# Antibody substitutions against a Xanthocytophaga excisionase

The target is an excisionase from Xanthocytophaga: MEKNSLEQKRVWRVKDFSSYTGWKESYVYKLLMQNLIPGVSKPNGKTVFIDSEKAILWLLSNPQKTQEEIDSEAATFVALR

The starting antibody Fv, with each chain numbered sequentially: VH: QVQLVQSGAEVKKPGSSVKVSCKASGGSLSNAFISWVRQAPGQGLEWMGWILAFVNLKNYAQKFQGRVIITADESSNTAYMELNSLKSEDTAVYYCAKILDRFSAGGGGMSLLGFDIWGQGTMVTVSS VL: DIVLTQTPLSLPVSLGDQASISCRSSQSLVNSNGNTFLHWYLQKPGQSPKLLIYKVSNRFSGVPDRFSGSGSGTDFTLKISRVEAEDLGVYFCSQNNYGGRYTFGAGTKLELK

Backbone model:
């Protein structure tokens, strides 16, 4: 039961990302339009899915930083087994 | 408000392991960063690591890498810290604590800040 | 790891005194977004630590305004404008500016003369 909840939380819709961050959906869509959120897929060209772990690592990397700084910090967190 | 209640004091022999529990109430542990910090008698605070349970994301202090295992069980709303190969210098009070976090809409993403909620501490004594 | 050096290690005071505690970092704590993740805690005798100040100067909820934090780069200060009995204990600074990893200073004991 709880493992199934964890697997479902691994894939976010825009509503889930918005709820997690407290950011308005309109802002999240702006970020999506700029291709700034990692782990995004659109299997049917319309519905957005977001990998929650990649999104959280991106949020923790302080996304306003240079790409080099973002990559370095993300590698640090991802170095977990 | 979230409260963190830890398991009771333990006396261990060198070379053994200890597993301390940290049960959350008044809120879900799943989306909280839970940190573990220890304090040897009369000494300062030493950070050991943290977990974010719902994506099983972990971060360990270099000193404890390979000896500490931090886990969580979302069904019981409980985090755990296991420390292996105990030595006398591991005698300490072990705390769990929730990390205060903040999100920024205009930049900075998600910031991890200080520890805003602490468990009561668990004394672990390692002696022969 | 970033080392935080606190001075003094012991600070004897009389009630009503102003107190000042220093935390010096082995390297600069300014990141590219201008954030400095430097925090202060008070641990009263027999209690768990409690958060006082986060991000250099922000008072945590319920913390009296006699507590203030300041500093930048490598040098940070916690000030107590008028020490009260409930302020006695050990003060720790802490940082998490790199890789989401935390370090603590060794602590400063605020105690009666």

Every structure and binding change described here comes from a computer prediction rather than a measurement.

## 1. Heavy 59 and 109, light 99

The first mutant combines heavy Asn59His, heavy Gly109Leu and light Gly99Asn. All three original residues make only glancing contact: Asn59 with target Phe77, Gly109 with target Trp23, Leu59, Asn62 and Pro63, and Gly99 with target Thr76 and Phe77.

Computed binding goes down, so the starting design remains the incumbent, the best so far. The mutant has no reliable pose. Replacing glycines may crowd the interface or restrict the loops, but no single substitution can be blamed.

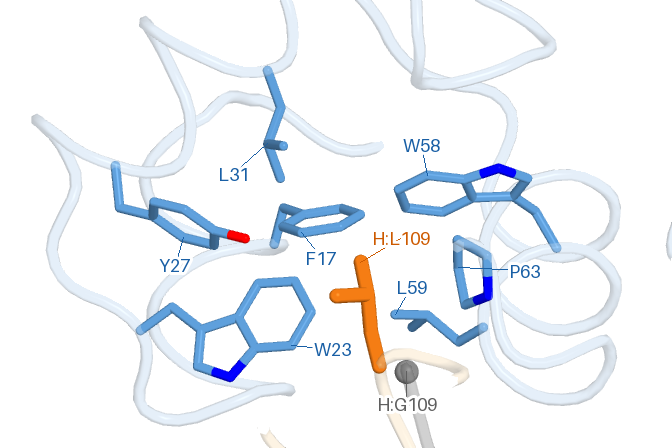
Heavy Gly109Leu on the earlier pose, with the old side chain gray, the new one orange, and target residues including Trp23, Leu59 and Pro63 blue. These views use one predicted model apiece and draw its polar contacts as dashes; the text follows the consensus of the predictions, so the two can differ.

## 2. Heavy 103

Heavy Phe103Glu replaces a CDR-H3 ring that rests against target Tyr20 and Thr21 with an acidic side chain.

The modelled interaction gets much weaker, and no dependable pose emerges. Glutamate probably gives up the ring's packing while bringing a charge that is costly to shield from water.

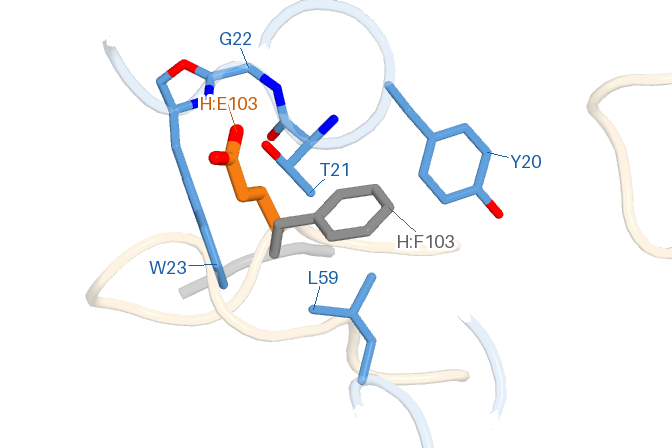
Heavy Phe103Glu on the earlier pose, near target Tyr20 and Thr21.

## 3. Heavy 54

In CDR-H2, heavy Phe54 nestles among target Lys9, Trp12, Tyr20 and Ile56. Phe54Trp enlarges its ring system.

This mutant ranks worse than the incumbent. Its placement is uncertain, but a site bordered by so many side chains may fit phenylalanine more comfortably than the broader indole.

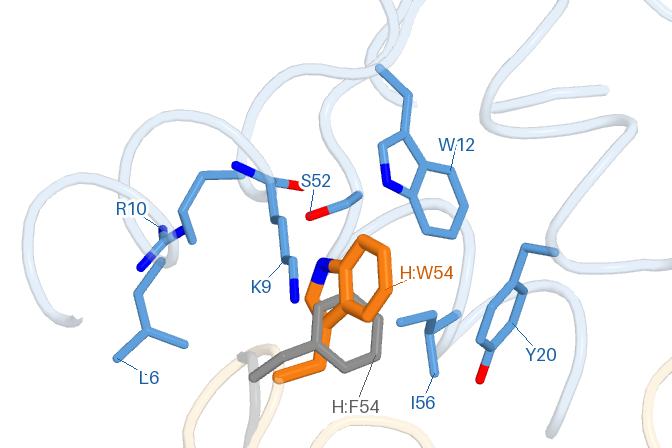
Heavy Phe54Trp on the earlier pose, among target Lys9, Trp12, Tyr20 and Ile56.

## 4. Heavy 52

Heavy Leu52Ala trims a CDR-H2 side chain that lies against target Ile56 down to a methyl group.

Predicted binding is far weaker, with no trustworthy pose. Alanine is probably too short to reach the isoleucine and may leave a gap in the hydrophobic packing.

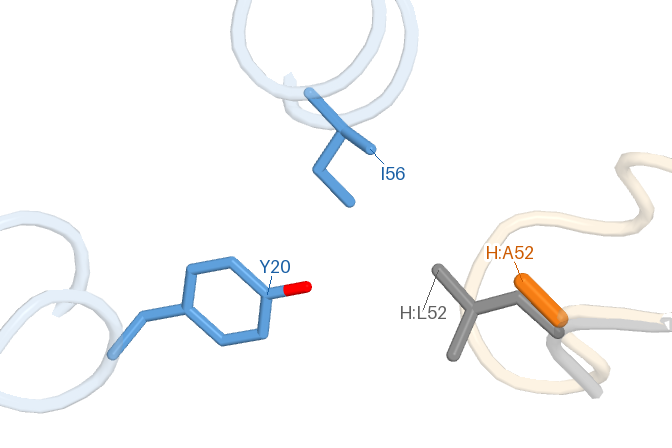
Heavy Leu52Ala on the earlier pose, near target Tyr20 and Ile56.

## 5. Heavy 111

Heavy Ser111, in CDR-H3, only brushes target Asn62. Ser111Thr keeps the hydroxyl and adds a methyl.

The substitution is expected to hurt, and the complex cannot be placed with confidence. So faint a contact explains little; branching beside the backbone might disturb the loop.

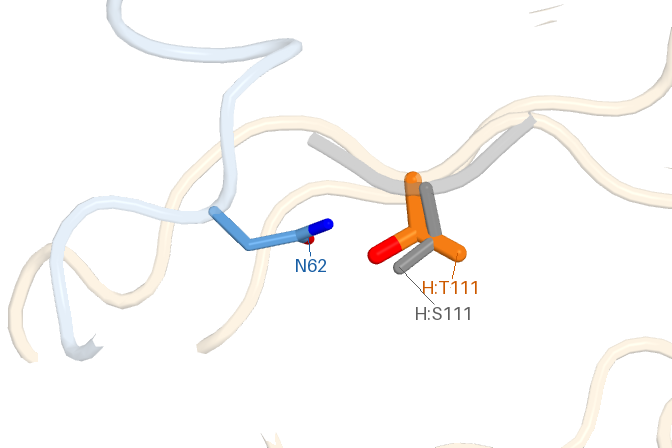
Heavy Ser111Thr on the earlier pose, beside target Asn62.

## 6. Heavy 112

Heavy Leu112Ile swaps one isomer for another at a CDR-H3 position that presses on target Leu60.

Computed binding drops sharply, and the pose is unreliable. Since size and hydrophobicity barely change, shape is the likely cause: isoleucine branches closer to the backbone, which could alter both the packing and the loop's conformation.

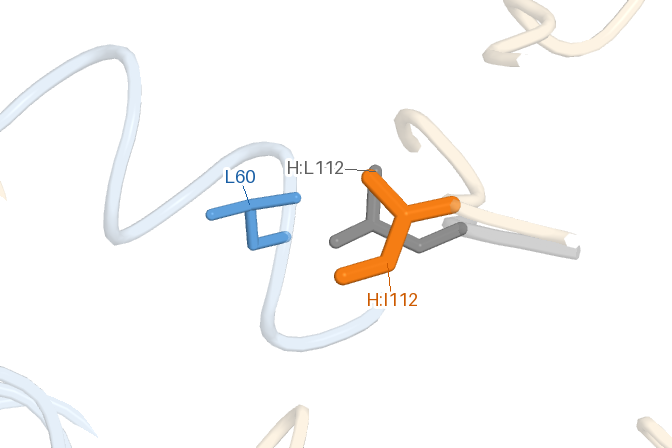
Heavy Leu112Ile beside target Leu60.

## 7. Heavy 33, 54 and 103

Three heavy-chain rings change together in Phe33Tyr, Phe54Gly and Phe103Tyr. Phe33, in CDR-H1, meets target Leu60; Phe54 touches target Lys9, Trp12, Tyr20 and Ile56; and Phe103 covers target Tyr20 and Thr21.

The mutant ranks far worse and lacks a credible pose. Glycine removes a well-surrounded ring, while each tyrosine adds a hydroxyl that needs room and a partner. Any of these could contribute.

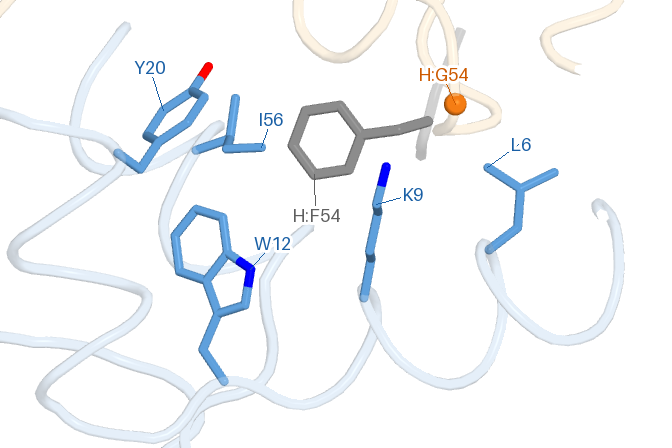
Heavy Phe54Gly on the earlier pose, among target Lys9, Trp12, Tyr20 and Ile56.

## 8. Heavy 108

Heavy Gly108Ser adds a small polar side chain where CDR-H3 skims target Asn62, Pro63 and Gln64.

Predicted binding is weaker, and the new contacts are uncertain. Glycine permits backbone angles and close approaches that serine finds difficult, and this stretch may rely on them.

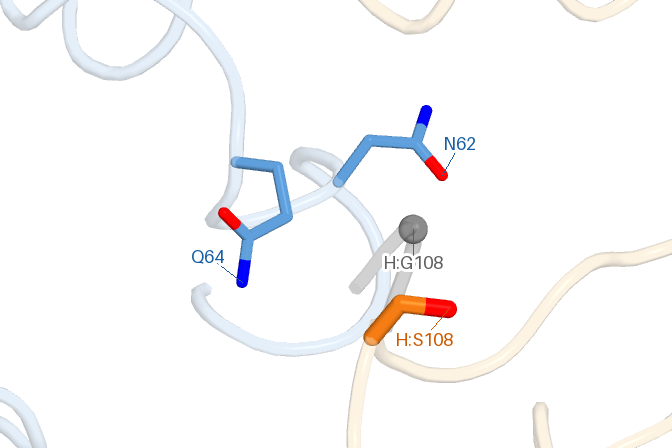
Heavy Gly108Ser on the earlier pose, near target Asn62 and Gln64.

## 9. Heavy 103 and 106, light 31

Heavy Phe103Tyr now accompanies heavy Gly106Asn and light Asn31Gln. Phe103 sits on target Tyr20 and Thr21, Gly106 grazes target Tyr27, and light Asn31 has no consistent target contact.

The modelled interaction weakens greatly, leaving no reliable pose. Both mutants containing Tyr103 have fared badly, which casts suspicion on its hydroxyl, but neither tests it alone.

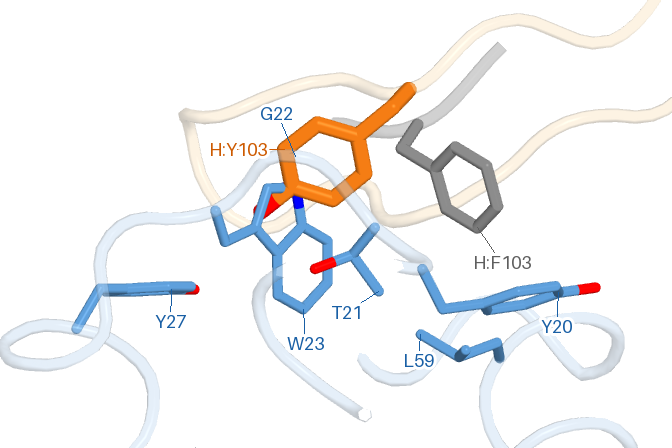
Heavy Phe103Tyr on the earlier pose, near target Tyr20, Thr21 and Trp23.

## 10. Heavy 31

Heavy Asn31Lys lengthens a CDR-H1 residue that scarcely reaches target Tyr20.

Computed binding goes up, and this mutant becomes the incumbent. Lys31 now lies against Tyr20, while the pose shifts and heavy Phe54 loses its contact with that tyrosine. Lysine's long hydrocarbon stem can cover an aromatic ring while its charged tip stays in water, which may explain the gain.

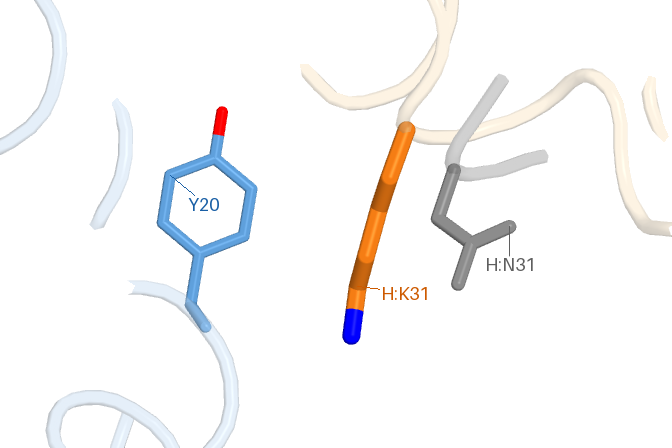
Heavy Asn31Lys beside target Tyr20.

## 11. Heavy 55

In the incumbent, heavy Val55 of CDR-H2 fits against target Ser52, Glu53 and Ile56. Val55Leu adds a carbon and moves the branch outward.

The result ranks worse. Leucine touches the same residues, so the contacts do not explain the loss; compact valine may simply fit this helix surface better.

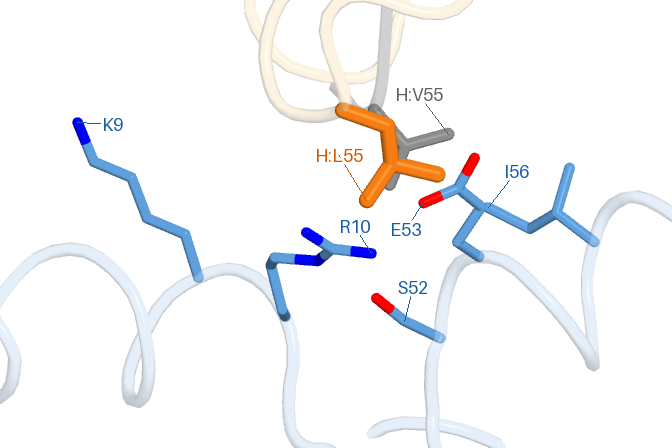
Heavy Val55Leu near target Ser52, Glu53 and Ile56.

## 12. Heavy 57

Heavy Leu57Phe puts an aromatic ring in place of a CDR-H2 leucine that meets the target's own Leu57.

This is expected to hurt considerably, and no convincing pose is found. A larger, rigid ring may be unable to settle into the space the leucine fills.

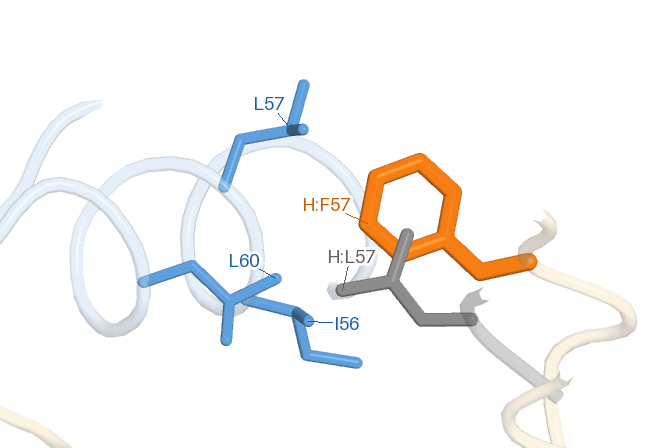
Heavy Leu57Phe near target Ile56, Leu57 and Leu60.

## 13. Heavy 105 and 107, light 33

This mutant combines heavy Ala105Glu, heavy Gly107Pro and light Asn33Gln. Ala105 has no lasting target contact, and Gly107 brushes target Trp58 and Gln64. Light Asn33, in CDR-L1, hydrogen-bonds to the backbone of target Asn62 and Pro63 and rests on Pro63 and Gln64.

Predicted binding is stronger, and all three substitutions enter the incumbent. Glu105 lies against target Trp23 and Tyr27, and Pro107 against target Trp58. Light Gln33 touches target Asn62 but loses the hydrogen bonds. Proline packs well on aromatic rings and may stiffen CDR-H3, so the new aromatic contacts plausibly outweigh that loss, though the individual contributions cannot be separated.

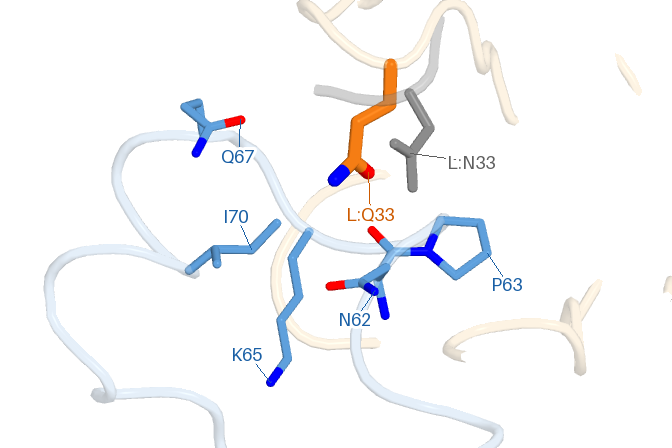
Light Asn33Gln near target Asn62, Pro63 and Lys65, with the old binder laid onto the new pose.

## 14. Heavy 54

Heavy Phe54 now sits among target Arg10, Trp12 and Ile56. Phe54Ser makes it small and polar.

Computed binding falls steeply. The pose shifts, and serine only grazes target Glu7, Gln8 and Lys9. Taken with the tryptophan mutant, this suggests that the site needs a hydrophobic group of about phenylalanine's size.

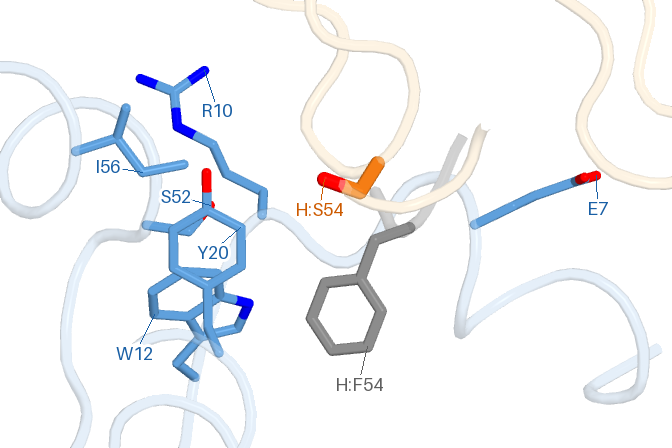
Heavy Phe54Ser near target Arg10, Trp12 and Ile56.

## 15. Heavy 32

Heavy Ala32Leu enlarges a CDR-H1 residue that makes no regular contact with the target.

The modelled interaction gets stronger, and the incumbent takes on Leu32. The leucine also stays clear of the target, but nearby heavy Ser30 gains a hydrogen bond to target Arg10. The effect is probably indirect, with leucine packing inside the antibody and repositioning the loop.

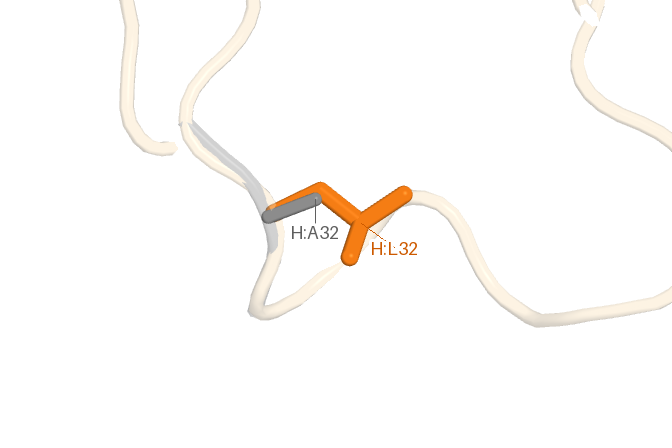
Heavy Ala32Leu, with the old binder laid onto the new pose and no target residue close enough to draw.

## 16. Heavy 30

Heavy Ser30Lys replaces the serine hydrogen-bonded to target Arg10 with a long, positive side chain.

Predicted binding is weaker. Lys30 finds no stable contact, although light Ser32 gains a hydrogen bond to target Asn62. Losing the Arg10 bond is the likely cost, and a positive charge is a poor partner for arginine.

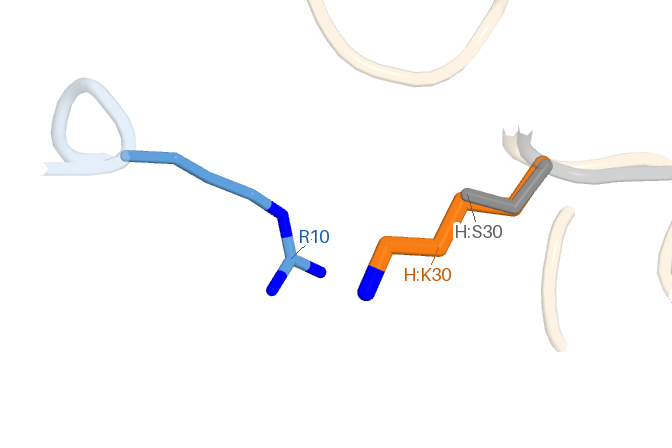
Heavy Ser30Lys beside target Arg10, with the old binder laid onto the new pose.

## 17. Heavy 30

Heavy Ser30Val places a small, branched, nonpolar residue at the same Arg10-bonding position.

This mutant ranks far worse. Val30 holds no consistent contact, and heavy Lys31, Phe33 and Phe54 come away from target Tyr20, Leu60 and Arg10, respectively. Phe54 regains Tyr20, and heavy Gly108 forms a backbone hydrogen bond with target Leu59, apparently without compensating. Both replacements for Ser30 lose the Arg10 bond, and valine seems to unsettle the surrounding loop too.

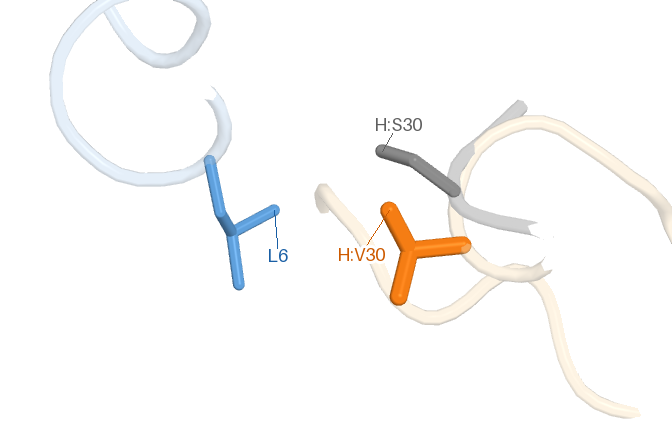
Heavy Ser30Val near target Leu6, with the old binder laid onto the new pose.

## 18. Heavy 56, light 32 and 33

Heavy Asn56Arg joins light Ser32Glu and light Gln33Ile. Asn56, in CDR-H2, faintly touches target Glu2 and Glu7, while light Ser32 and Gln33 rest on target Lys65 and Pro63, respectively.

Computed binding goes down a long way. The pose shifts: Arg56 has no steady partner, Glu32 merely skims target Gln64 and Lys65, and Ile33 grazes target Asn62. Heavy Ser30, Phe54 and framework Glu74 all lose target Arg10, with Phe54 turning to target Lys9 and Glu74 moving its salt bridge there. Losing the Arg10 cluster and loosening the light chain's grip probably both matter, but the responsible substitution is unknown.

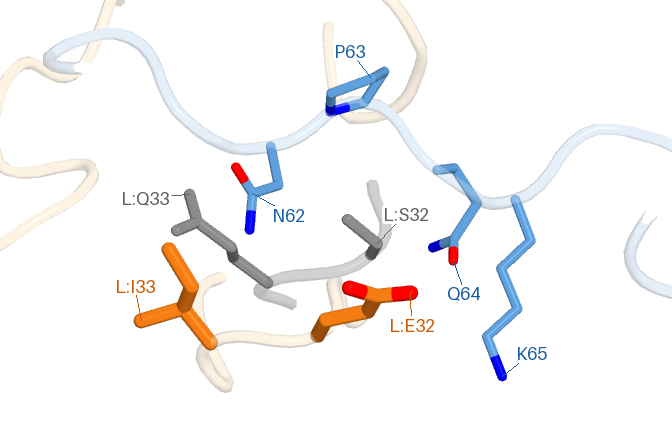
Light Ser32Glu and Gln33Ile near target Asn62, Pro63, Gln64 and Lys65.

## The resulting design

The best design is mutant 15, which carries heavy Asn31Lys, Ala32Leu, Ala105Glu and Gly107Pro, plus light Asn33Gln. It ranks far better than the start, and its predicted interface is moderately confident.

Its sequence is: VH: QVQLVQSGAEVKKPGSSVKVSCKASGGSLSKLFISWVRQAPGQGLEWMGWILAFVNLKNYAQKFQGRVIITADESSNTAYMELNSLKSEDTAVYYCAKILDRFSEGPGGMSLLGFDIWGQGTMVTVSS VL: DIVLTQTPLSLPVSLGDQASISCRSSQSLVNSQGNTFLHWYLQKPGQSPKLLIYKVSNRFSGVPDRFSGSGSGTDFTLKISRVEAEDLGVYFCSQNNYGGRYTFGAGTKLELK

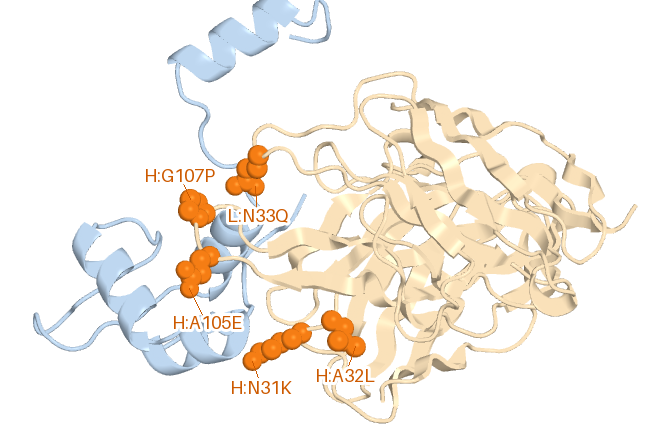
The final complex, with the target pale blue, the binder pale orange and the side chains that differ from the start as orange spheres.

## What this target wants from a binder

The predictions favor closely fitted hydrophobic side chains along the target helix bearing Ile56, Leu57 and Leu60. Heavy Leu52, Val55, Leu57 and Leu112 each outperform the alternative tried, and heavy Phe33 and Met110 add to the cover over Leu60. Phenylalanine is preferred at heavy 54, against target Arg10, Trp12 and Ile56, and at heavy 103, against target Tyr20 and Thr21.

Around this core, the predictions favor a long side chain such as heavy Lys31 on target Tyr20. Target Arg10 takes a hydrogen bond from heavy Ser30, apparently helped by Leu32, and a salt bridge from heavy Glu74. Heavy Glu105 and Pro107 meet target Trp23, Tyr27 and Trp58, and light Ser32 and Gln33 rest on target Lys65 and Pro63, though none of these was tested alone. Heavy Gly106, Gly108 and Gly109 hydrogen-bond through their backbones and look best left as glycine.

The predictions argue against shrinking, enlarging or rebranching the core side chains, placing an acid at heavy 103, or breaking the contacts around target Arg10.